Client: Which surface of the target does this antibody Fv cover?

Consultant: It covers a patch of strands, loops and a little helix on zebrafish small ubiquitin-related modifier 1, where charged, polar and hydrophobic side chains mix. All the structures and binding outcomes here come from computation, not measurement.

Client: Here are the sequences, each chain numbered sequentially rather than by an antibody scheme.

Target: MSDTETKPSSDGGEKKDGEYIKLKVIGQDNSEIHFKVKMTTHLKKLKESYSQRQGVPVNSLRFLFEGQRITDNLTPKELGMEDEDVIEVYQEQTGG

Starting design: VH: QVQLQQSGPRLVRPSQTLSLTCAISGDSITSERNQWSWIRQSPSRGLEWLGRTKVYKRQKNYYAVSVKSRITVNPDTSRNQFTLQLNSVTPEDTALYYCARQLYERGTTPYFDYWGQGTLVTVSS VL: QSALTQPASVSGSPGQSITISCTGTSSDVLRYMDVSWYQQHPDKAPKVLLYDDSKRASGVSSRFSGSKSGNTASLTISGLQAEDQADYHCSSQLLPLKNVFGGGTKLTVL

A model of the two together, with the target as the first chain:
């Protein structure tokens, strides 16, 4: 039996730890901003950069991937993200 | 109306594999906003989330650390159902097992809005 | 062990208001993560009451309300009724993207 478990599978993770993927950040107005991020980089800077472009504090926004809240220390690798994946952004609901 | 209907054996011997099935009606296992979880309940640990599968576009699975070496959650799109397999069970795996839909609406985080009826599984010789 | 702590039991009399707490064991667990609440009567599956900290699920009485301050979420039941006697569970997400339940709270209506 050969060691076929060491071959990369096509599980959708073609990008390795040091490679960049493009993420689409879509606001409630359906506008898109695209970011290139490394698979191992914390998404904090993406959240801060998007919030700065919108002119609002980062804590006034919620960032969701597949319905899951993206906290600052999560990476694209931990979330299983791939090139062209979408992050949805909404206003935090504590103020209505 | 969405319903989750569970099936599977109620008695499993130690070291064997516990297998349960959750059949979905009124919704599709491939729906974009839905994720499908297994949760168990025991007097000593209360409700314990075990794992989930998401099927839309690309299957992604997430498992609780406590069981990740033994658990598999498998969707079956042709039968609109998903299964729990828990290997190498011990009496500590005796519990009431639930399947549940994790739904998220636009702008919300997921919550468990529909639950199966529950299956009490006893692990003993 | 659970990252969410609830009191084991609370009690109240009909007509009163009671509050059940759910606190993250780390100082910031719930500050940035949303909480959902579930009611469970004996021999029944849990039923969702609240999600996103304070939004009521369809068909849930306005007597049930939720709030979160810092690392503690609260479920408040006003106008307590006998049928409110049940177990109550909070749930949230753990990093990365895993779910957790609190230990549960048994509410007794006296």
């Amino acid at each position: 039996m050969s060691d076929t478990e060491t071959k990369p599978s096509s599980d959708g993770g073609e990008k390795k730890d040091g490679e960049y993927i493009k993420l689409k950040v879509i606001g409630q107005d359906n506008s898109e901003i695209h970011f290139k991020v490394k698979m191992t980089t914390h998404l904090k800077k993406l959240k801060e950069s998007y919030s700065q472009r919108q002119g609002v504090p980062v804590n006034s926004l919620r960032f969701l991937f597949e319905g899951q809240r993206i906290t600052d220390n999560l990476t694209p690798k931990e979330l299983g993200m791939e090139d062209e994946d979408v992050i949805e952004v909404y206003q935090e609901q504590t103020g209505g | 109306q969405v319903q989750l209907q569970q099936s599977g054996p109620r008695l499993v011997r130690p070291s064997q594999t516990l297998s349960l099935t959750c059949a979905i009606s009124g919704d599709s296992i491939t729906s974009e906003r839905n994720q499908w979880s297994w949760i168990r309940q025991s007097p000593s640990r209360g409700l314990e989330w075990l794992g989930r599968t998401k099927v839309y576009k690309r299957q992604k699975n997430y498992y609780a650390v406590s069981v990740k070496s033994r658990i598999t959650v498998n969707p079956d799109t042709s039968r609109n159902q998903f299964t729990l397999q828990l290997n190498s069970v011990t009496p500590e795996d005796t519990a009431l097992y639930y399947c549940a839909r994790q739904l998220y609406e636009r702008g919300t985080t997921p919550y468990f809005d529909y639950w199966g009826q529950g299956t009490l599984v006893t692990v003993s010789s | 062990q659970s990252a969410l702590t609830q009191p084991a039991s609370v009690s109240g009399s009909p007509g009163q208001s009671i509050t059940i707490s759910c606190t993250g064991t780390s100082s910031d667990v719930l500050r940035y993560m949303d909480v959902s609440w579930y009611q469970q009567h004996p021999d029944k599956a849990p039923k969702v009451l609240l999600y996103d900290d304070s939004k009521r699920a369809s068909g849930v009485s306005s007597r049930f309300s939720g709030s979160k301050s810092g690392n503690t979420a609260s479920l408040t039941i006003s106008g307590l009724q006998a049928e409110d006697q049940a177990d109550y569970h909070c749930s949230s997400q753990l990093l990365p993207l895993k779910n957790v339940f609190g230990g549960g709270t048994k509410l007794t209506v006296l």

What does VH glycine 107 to leucine do?

Consultant: This CDR-H3 glycine hydrogen-bonds through its backbone to target Arg62. Predicted affinity falls. Leucine rests against target Arg62 and Tyr90, but that bond disappears, as do the salt bridges from VL Asp34 and Asp52 to Arg62. The added bulk probably disturbs this polar network.

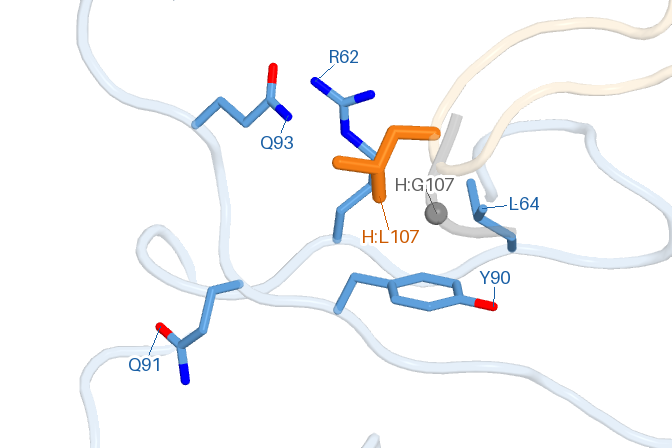
VH glycine 107 to leucine near target Arg62 and Tyr90, with the old side chain gray, the new one orange and target residues blue. Throughout, dashed lines are the polar contacts of just the one model drawn; the text follows the consensus of the predictions, so the two can differ.

Client: And VL methionine 33 to valine?

Consultant: The methionine, in CDR-L1, only grazes target Arg69 and Thr71. The substitution is predicted to be damaging. No reliable pose emerges, and such faint contacts don't explain why.

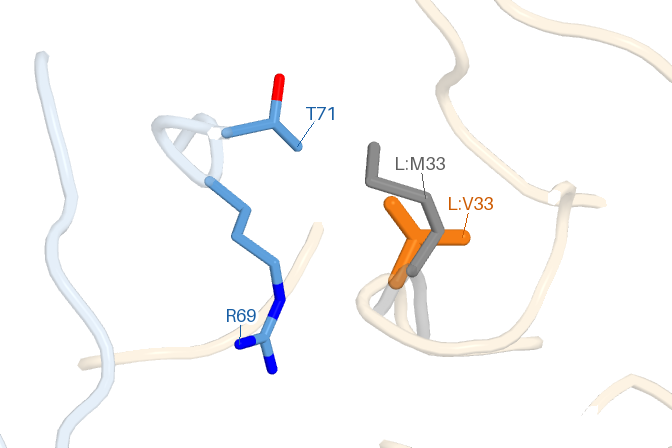
VL methionine 33 to valine, overlaid on the earlier pose beside target Arg69 and Thr71.

Client: What about its neighbor, VL aspartate 34 to proline?

Consultant: The aspartate forms salt bridges with target Arg62 and Arg69. Proline is predicted to be tolerated, ranking about level, and isn't kept. It makes no lasting contact, but the binder shifts, and new hydrogen bonds from VH Tyr104 to target Glu88 and VH Thr109 to target Gly67 may compensate.

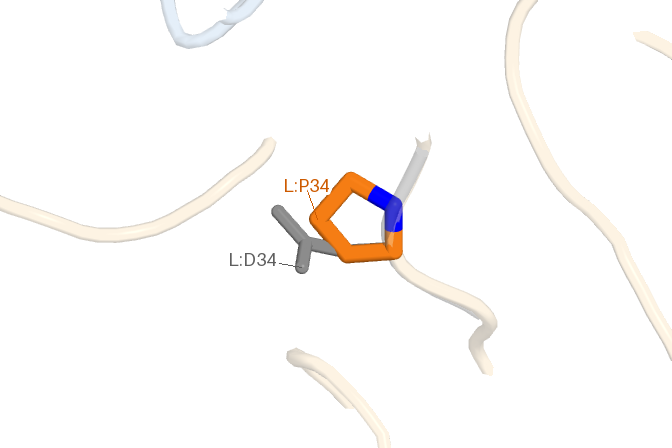
VL aspartate 34 to proline, with the old binder overlaid on the new pose.

Client: How does VH arginine 33 to tryptophan fare?

Consultant: This CDR-H1 arginine makes a salt bridge with target Glu88. With tryptophan, predicted affinity falls. The ring only brushes Glu88, so losing the charge pair is the likely cost.

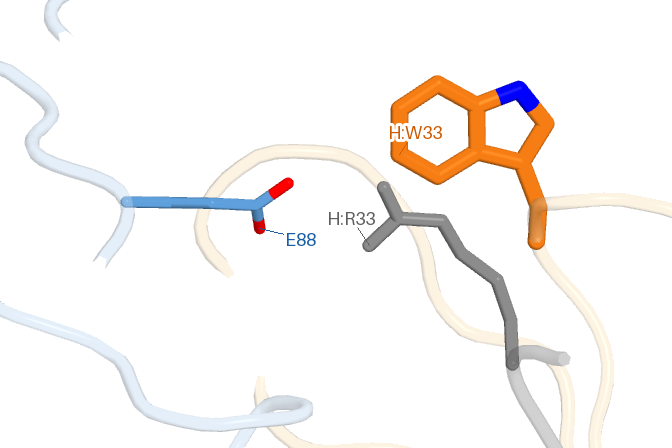
VH arginine 33 to tryptophan beside target Glu88.

Client: Suppose a mutant combines VH glutamine 35 to histidine, VH lysine 60 to tyrosine and VL leucine 97 to arginine.

Consultant: The glutamine hydrogen-bonds to target Glu66's backbone, the lysine pairs with that glutamate and bonds to target Gly80's backbone, and the leucine lies against target Gln68 and Leu79. Predicted affinity falls steeply, and the binder cannot be placed reliably. Removing a salt bridge and charging a hydrophobic contact could both matter, but their effects can't be separated.

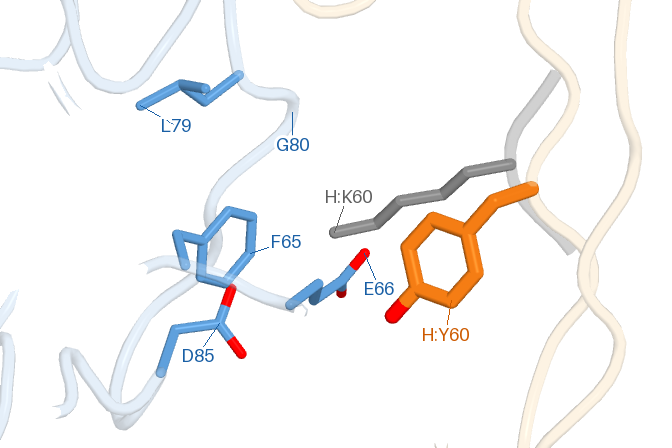
VH lysine 60 to tyrosine, overlaid on the earlier pose near target Glu66 and Gly80.

Client: And arginine 58 to tyrosine, arginine 106 to tyrosine and glycine 107 to leucine, all in VH?

Consultant: Arg58, in CDR-H2, forms a salt bridge with target Glu82. In CDR-H3, Arg106 leans on and hydrogen-bonds to target Tyr90, while Gly107 bonds to target Arg62. This mutant is predicted to be severely damaging and has no dependable pose. The leucine alone costs less, suggesting that one or both tyrosines add harm.

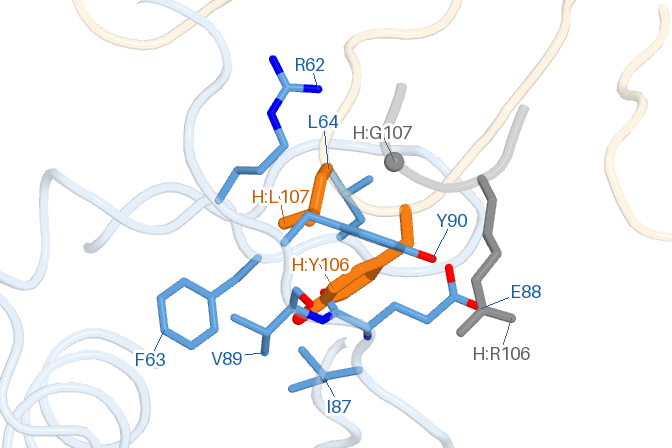
VH arginine 106 to tyrosine and glycine 107 to leucine, overlaid on the earlier pose near target Arg62 and Tyr90.

Client: What happens with VH lysine 54 to aspartate?

Consultant: This CDR-H2 lysine lies against target Glu66 in a salt bridge. The reversal is predicted to be tolerated, with no clear gain, so it isn't kept. Aspartate puts like charges together, but VH Arg58 now contacts Glu66 and VH Lys60 switches to target Glu82, which may offset the repulsion.

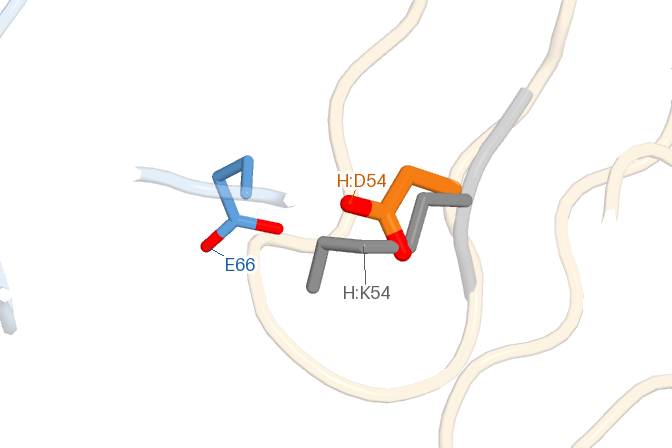
VH lysine 54 to aspartate beside target Glu66, with the old binder overlaid on the new pose.

Client: How about VH arginine 58 to glutamine, VH tyrosine 104 to threonine and VL proline 96 to histidine?

Consultant: The arginine pairs with target Glu82, the tyrosine covers target Glu66 and Gly67, and the proline skims target Leu74. Predicted affinity falls sharply. There is no trustworthy pose, and although the lost charge and aromatic packing are plausible causes, neither is isolated.

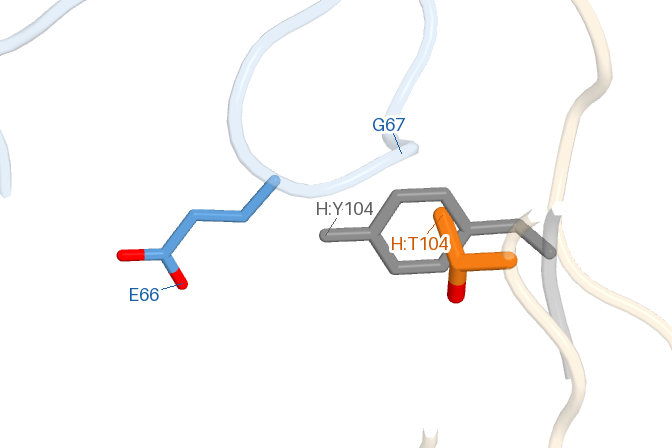
VH tyrosine 104 to threonine beside target Glu66 and Gly67.

Client: And VL glutamine 93 to valine?

Consultant: From CDR-L3, the glutamine lightly touches target Gly67 and Gln68. Valine is predicted to be damaging. It packs against Gln68, but the pose shifts and VL Asp34 and Asp52 lose their salt bridges to target Arg62, apparently a poor trade.

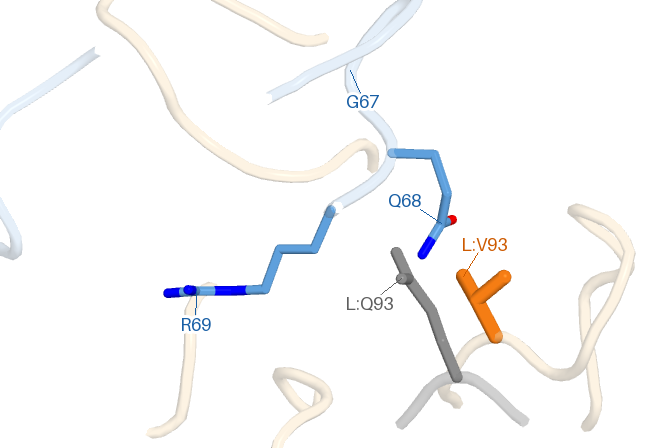
VL glutamine 93 to valine near target Gly67, Gln68 and Arg69.

Client: What does VH arginine 58 to tyrosine do alone?

Consultant: The arginine both packs and pairs with target Glu82. Predicted affinity falls, and no convincing pose remains. A neutral ring presumably cannot replace a positive charge beside this acidic loop.

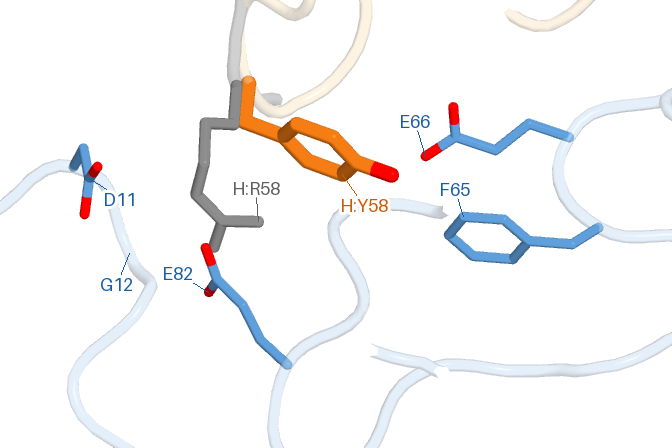
VH arginine 58 to tyrosine, overlaid on the earlier pose near target Glu66 and Glu82.

Client: Consider arginine 52 to glutamine, arginine 58 to leucine and arginine 106 to phenylalanine, all in VH.

Consultant: Arg52 just reaches target Gln68, while Arg58 and Arg106 engage target Glu82 and Tyr90 respectively. The combination is predicted to be highly damaging, with an uncertain pose. Removing so much positive charge probably suits this largely acidic surface poorly, though no single substitution can be blamed.

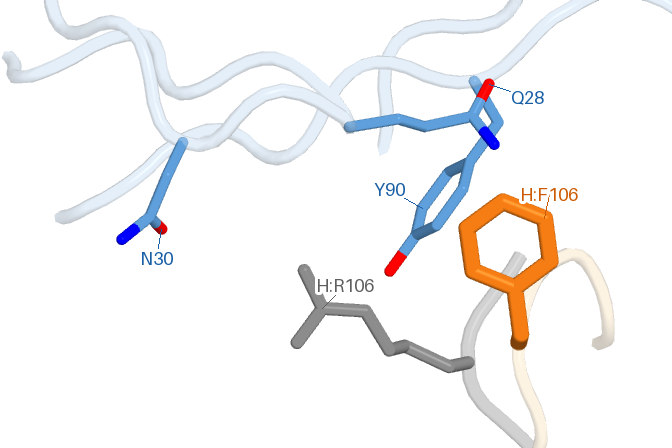
VH arginine 106 to phenylalanine near target Gln28, Asn30 and Tyr90.

Client: And VH arginine 33 to glutamate?

Consultant: This again replaces the partner of target Glu88. Predicted affinity falls. The glutamate finds no stable contact, and VL Asp34 loses its salt bridges too. Together with the tryptophan mutant, this suggests the position needs positive charge.

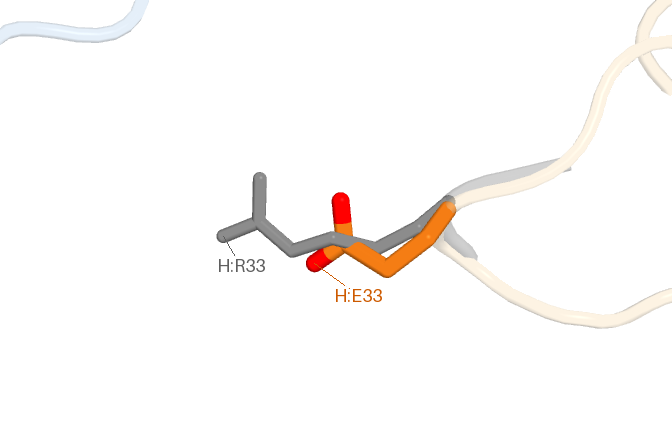
VH arginine 33 to glutamate, with the old binder overlaid on the new pose.

Client: What about VH proline 110 to leucine?

Consultant: This CDR-H3 proline sits against target Gly67 and Gln68. Predicted affinity rises greatly, and this mutant replaces the starting design as the best design so far. Leucine still packs against Gly67 and adds a backbone-to-backbone hydrogen bond with it. Proline has no amide hydrogen to donate, so supplying one may explain the gain. VH Arg52 also gains a hydrogen bond to target Gln68, and VL Pro96 settles against target Leu74.

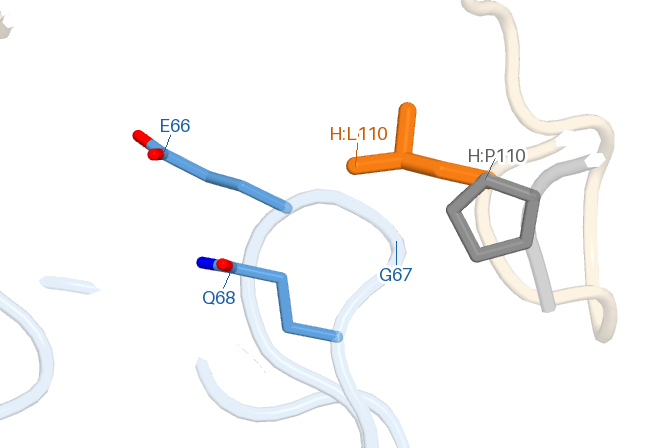
VH proline 110 to leucine near target Glu66, Gly67 and Gln68.

Client: On that background, what about VH asparagine 34 to leucine, VH glutamine 35 to phenylalanine and VL leucine 30 to glycine?

Consultant: The glutamine now only grazes target Glu66, and the other two have no consistent contact. The set is predicted to be advantageous, and all three join the best design so far. Phenylalanine packs against Glu66, while VH Leu34 and VL Gly30 still lack steady contacts. VL Tyr32 trades its backbone bond to target Arg69 for packing against target Arg69 and Thr71. Better packing may be responsible, but no one substitution earns the credit.

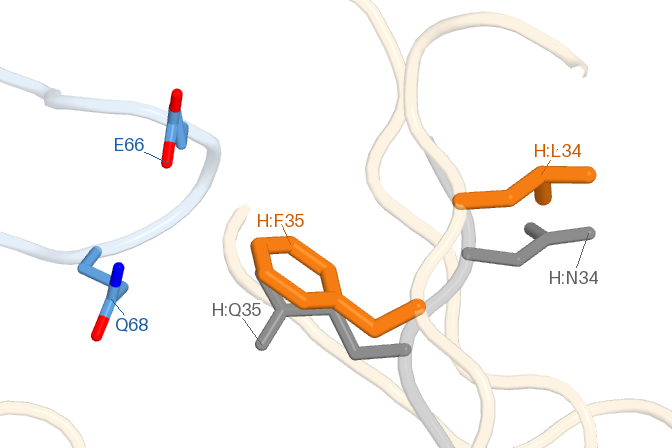
VH glutamine 35 to phenylalanine and asparagine 34 to leucine, with target Glu66 and Gln68.

Client: And adding VL leucine 97 to tryptophan?

Consultant: In the best design so far, this CDR-L3 leucine rests on target Glu78 and Leu79, in the helix. Predicted affinity rises, and the substitution stays. Tryptophan spans target Leu74 and Glu78, while target Gln68 gains hydrogen bonds from VL Gln93 and the VL Leu94 backbone, plus packing from VL Pro96. The broad ring seems to seat the whole loop better.

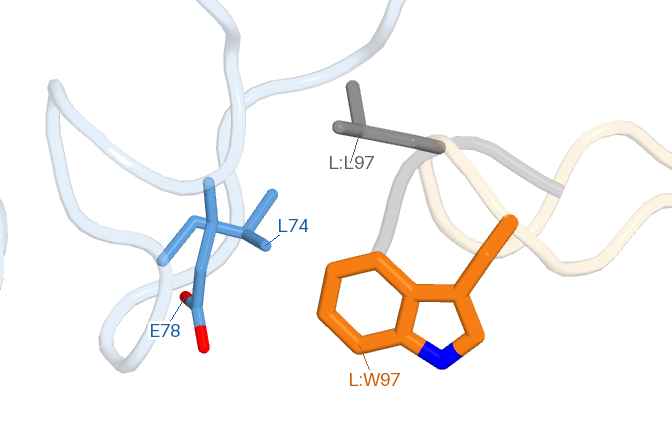
VL leucine 97 to tryptophan beside target Leu74 and Glu78, with the old binder overlaid on the new pose.

Client: Which design ranks highest overall?

Consultant: The one carrying VH Leu34, Phe35 and Leu110 with VL Gly30 and Trp97. Its predicted affinity is far above the starting design's, and its interface is modelled with confidence.

Final design: VH: QVQLQQSGPRLVRPSQTLSLTCAISGDSITSERLFWSWIRQSPSRGLEWLGRTKVYKRQKNYYAVSVKSRITVNPDTSRNQFTLQLNSVTPEDTALYYCARQLYERGTTLYFDYWGQGTLVTVSS VL: QSALTQPASVSGSPGQSITISCTGTSSDVGRYMDVSWYQQHPDKAPKVLLYDDSKRASGVSSRFSGSKSGNTASLTISGLQAEDQADYHCSSQLLPWKNVFGGGTKLTVL

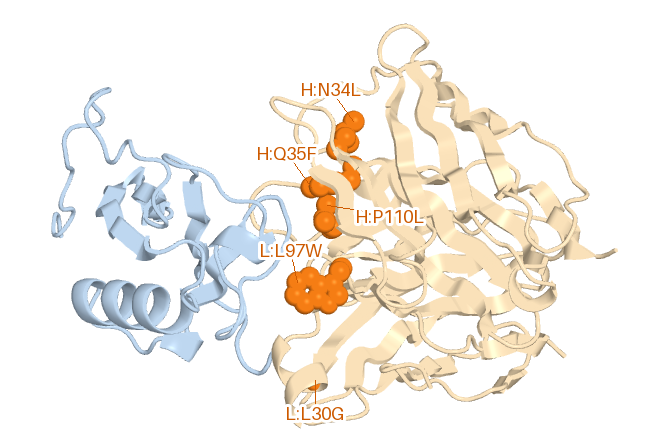
The final complex, with the target pale blue, the binder pale orange and side chains differing from the start as orange spheres.

Client: So what does this target want from a binder?

Consultant: The predictions favor arginines at VH 33, facing target Glu88, and VH 58, facing target Glu82 and Asp85. In CDR-H3, they favor tiny Gly107 beside target Arg62, and Leu110, whose backbone can bond to target Gly67. In CDR-L3, they favor polar Gln93 at target Gln68 and broad, aromatic Trp97 over target Leu74 and Glu78. VH Phe35, Lys60, Tyr104 and Arg106 look useful, but change only in combined mutants.

They disfavor removing the charge at VH 33 or 58, adding bulk at VH 107, and valine at VL 33 or 93. Not every salt bridge is essential: those of VH Lys54 and VL Asp34 appear expendable when other contacts rearrange.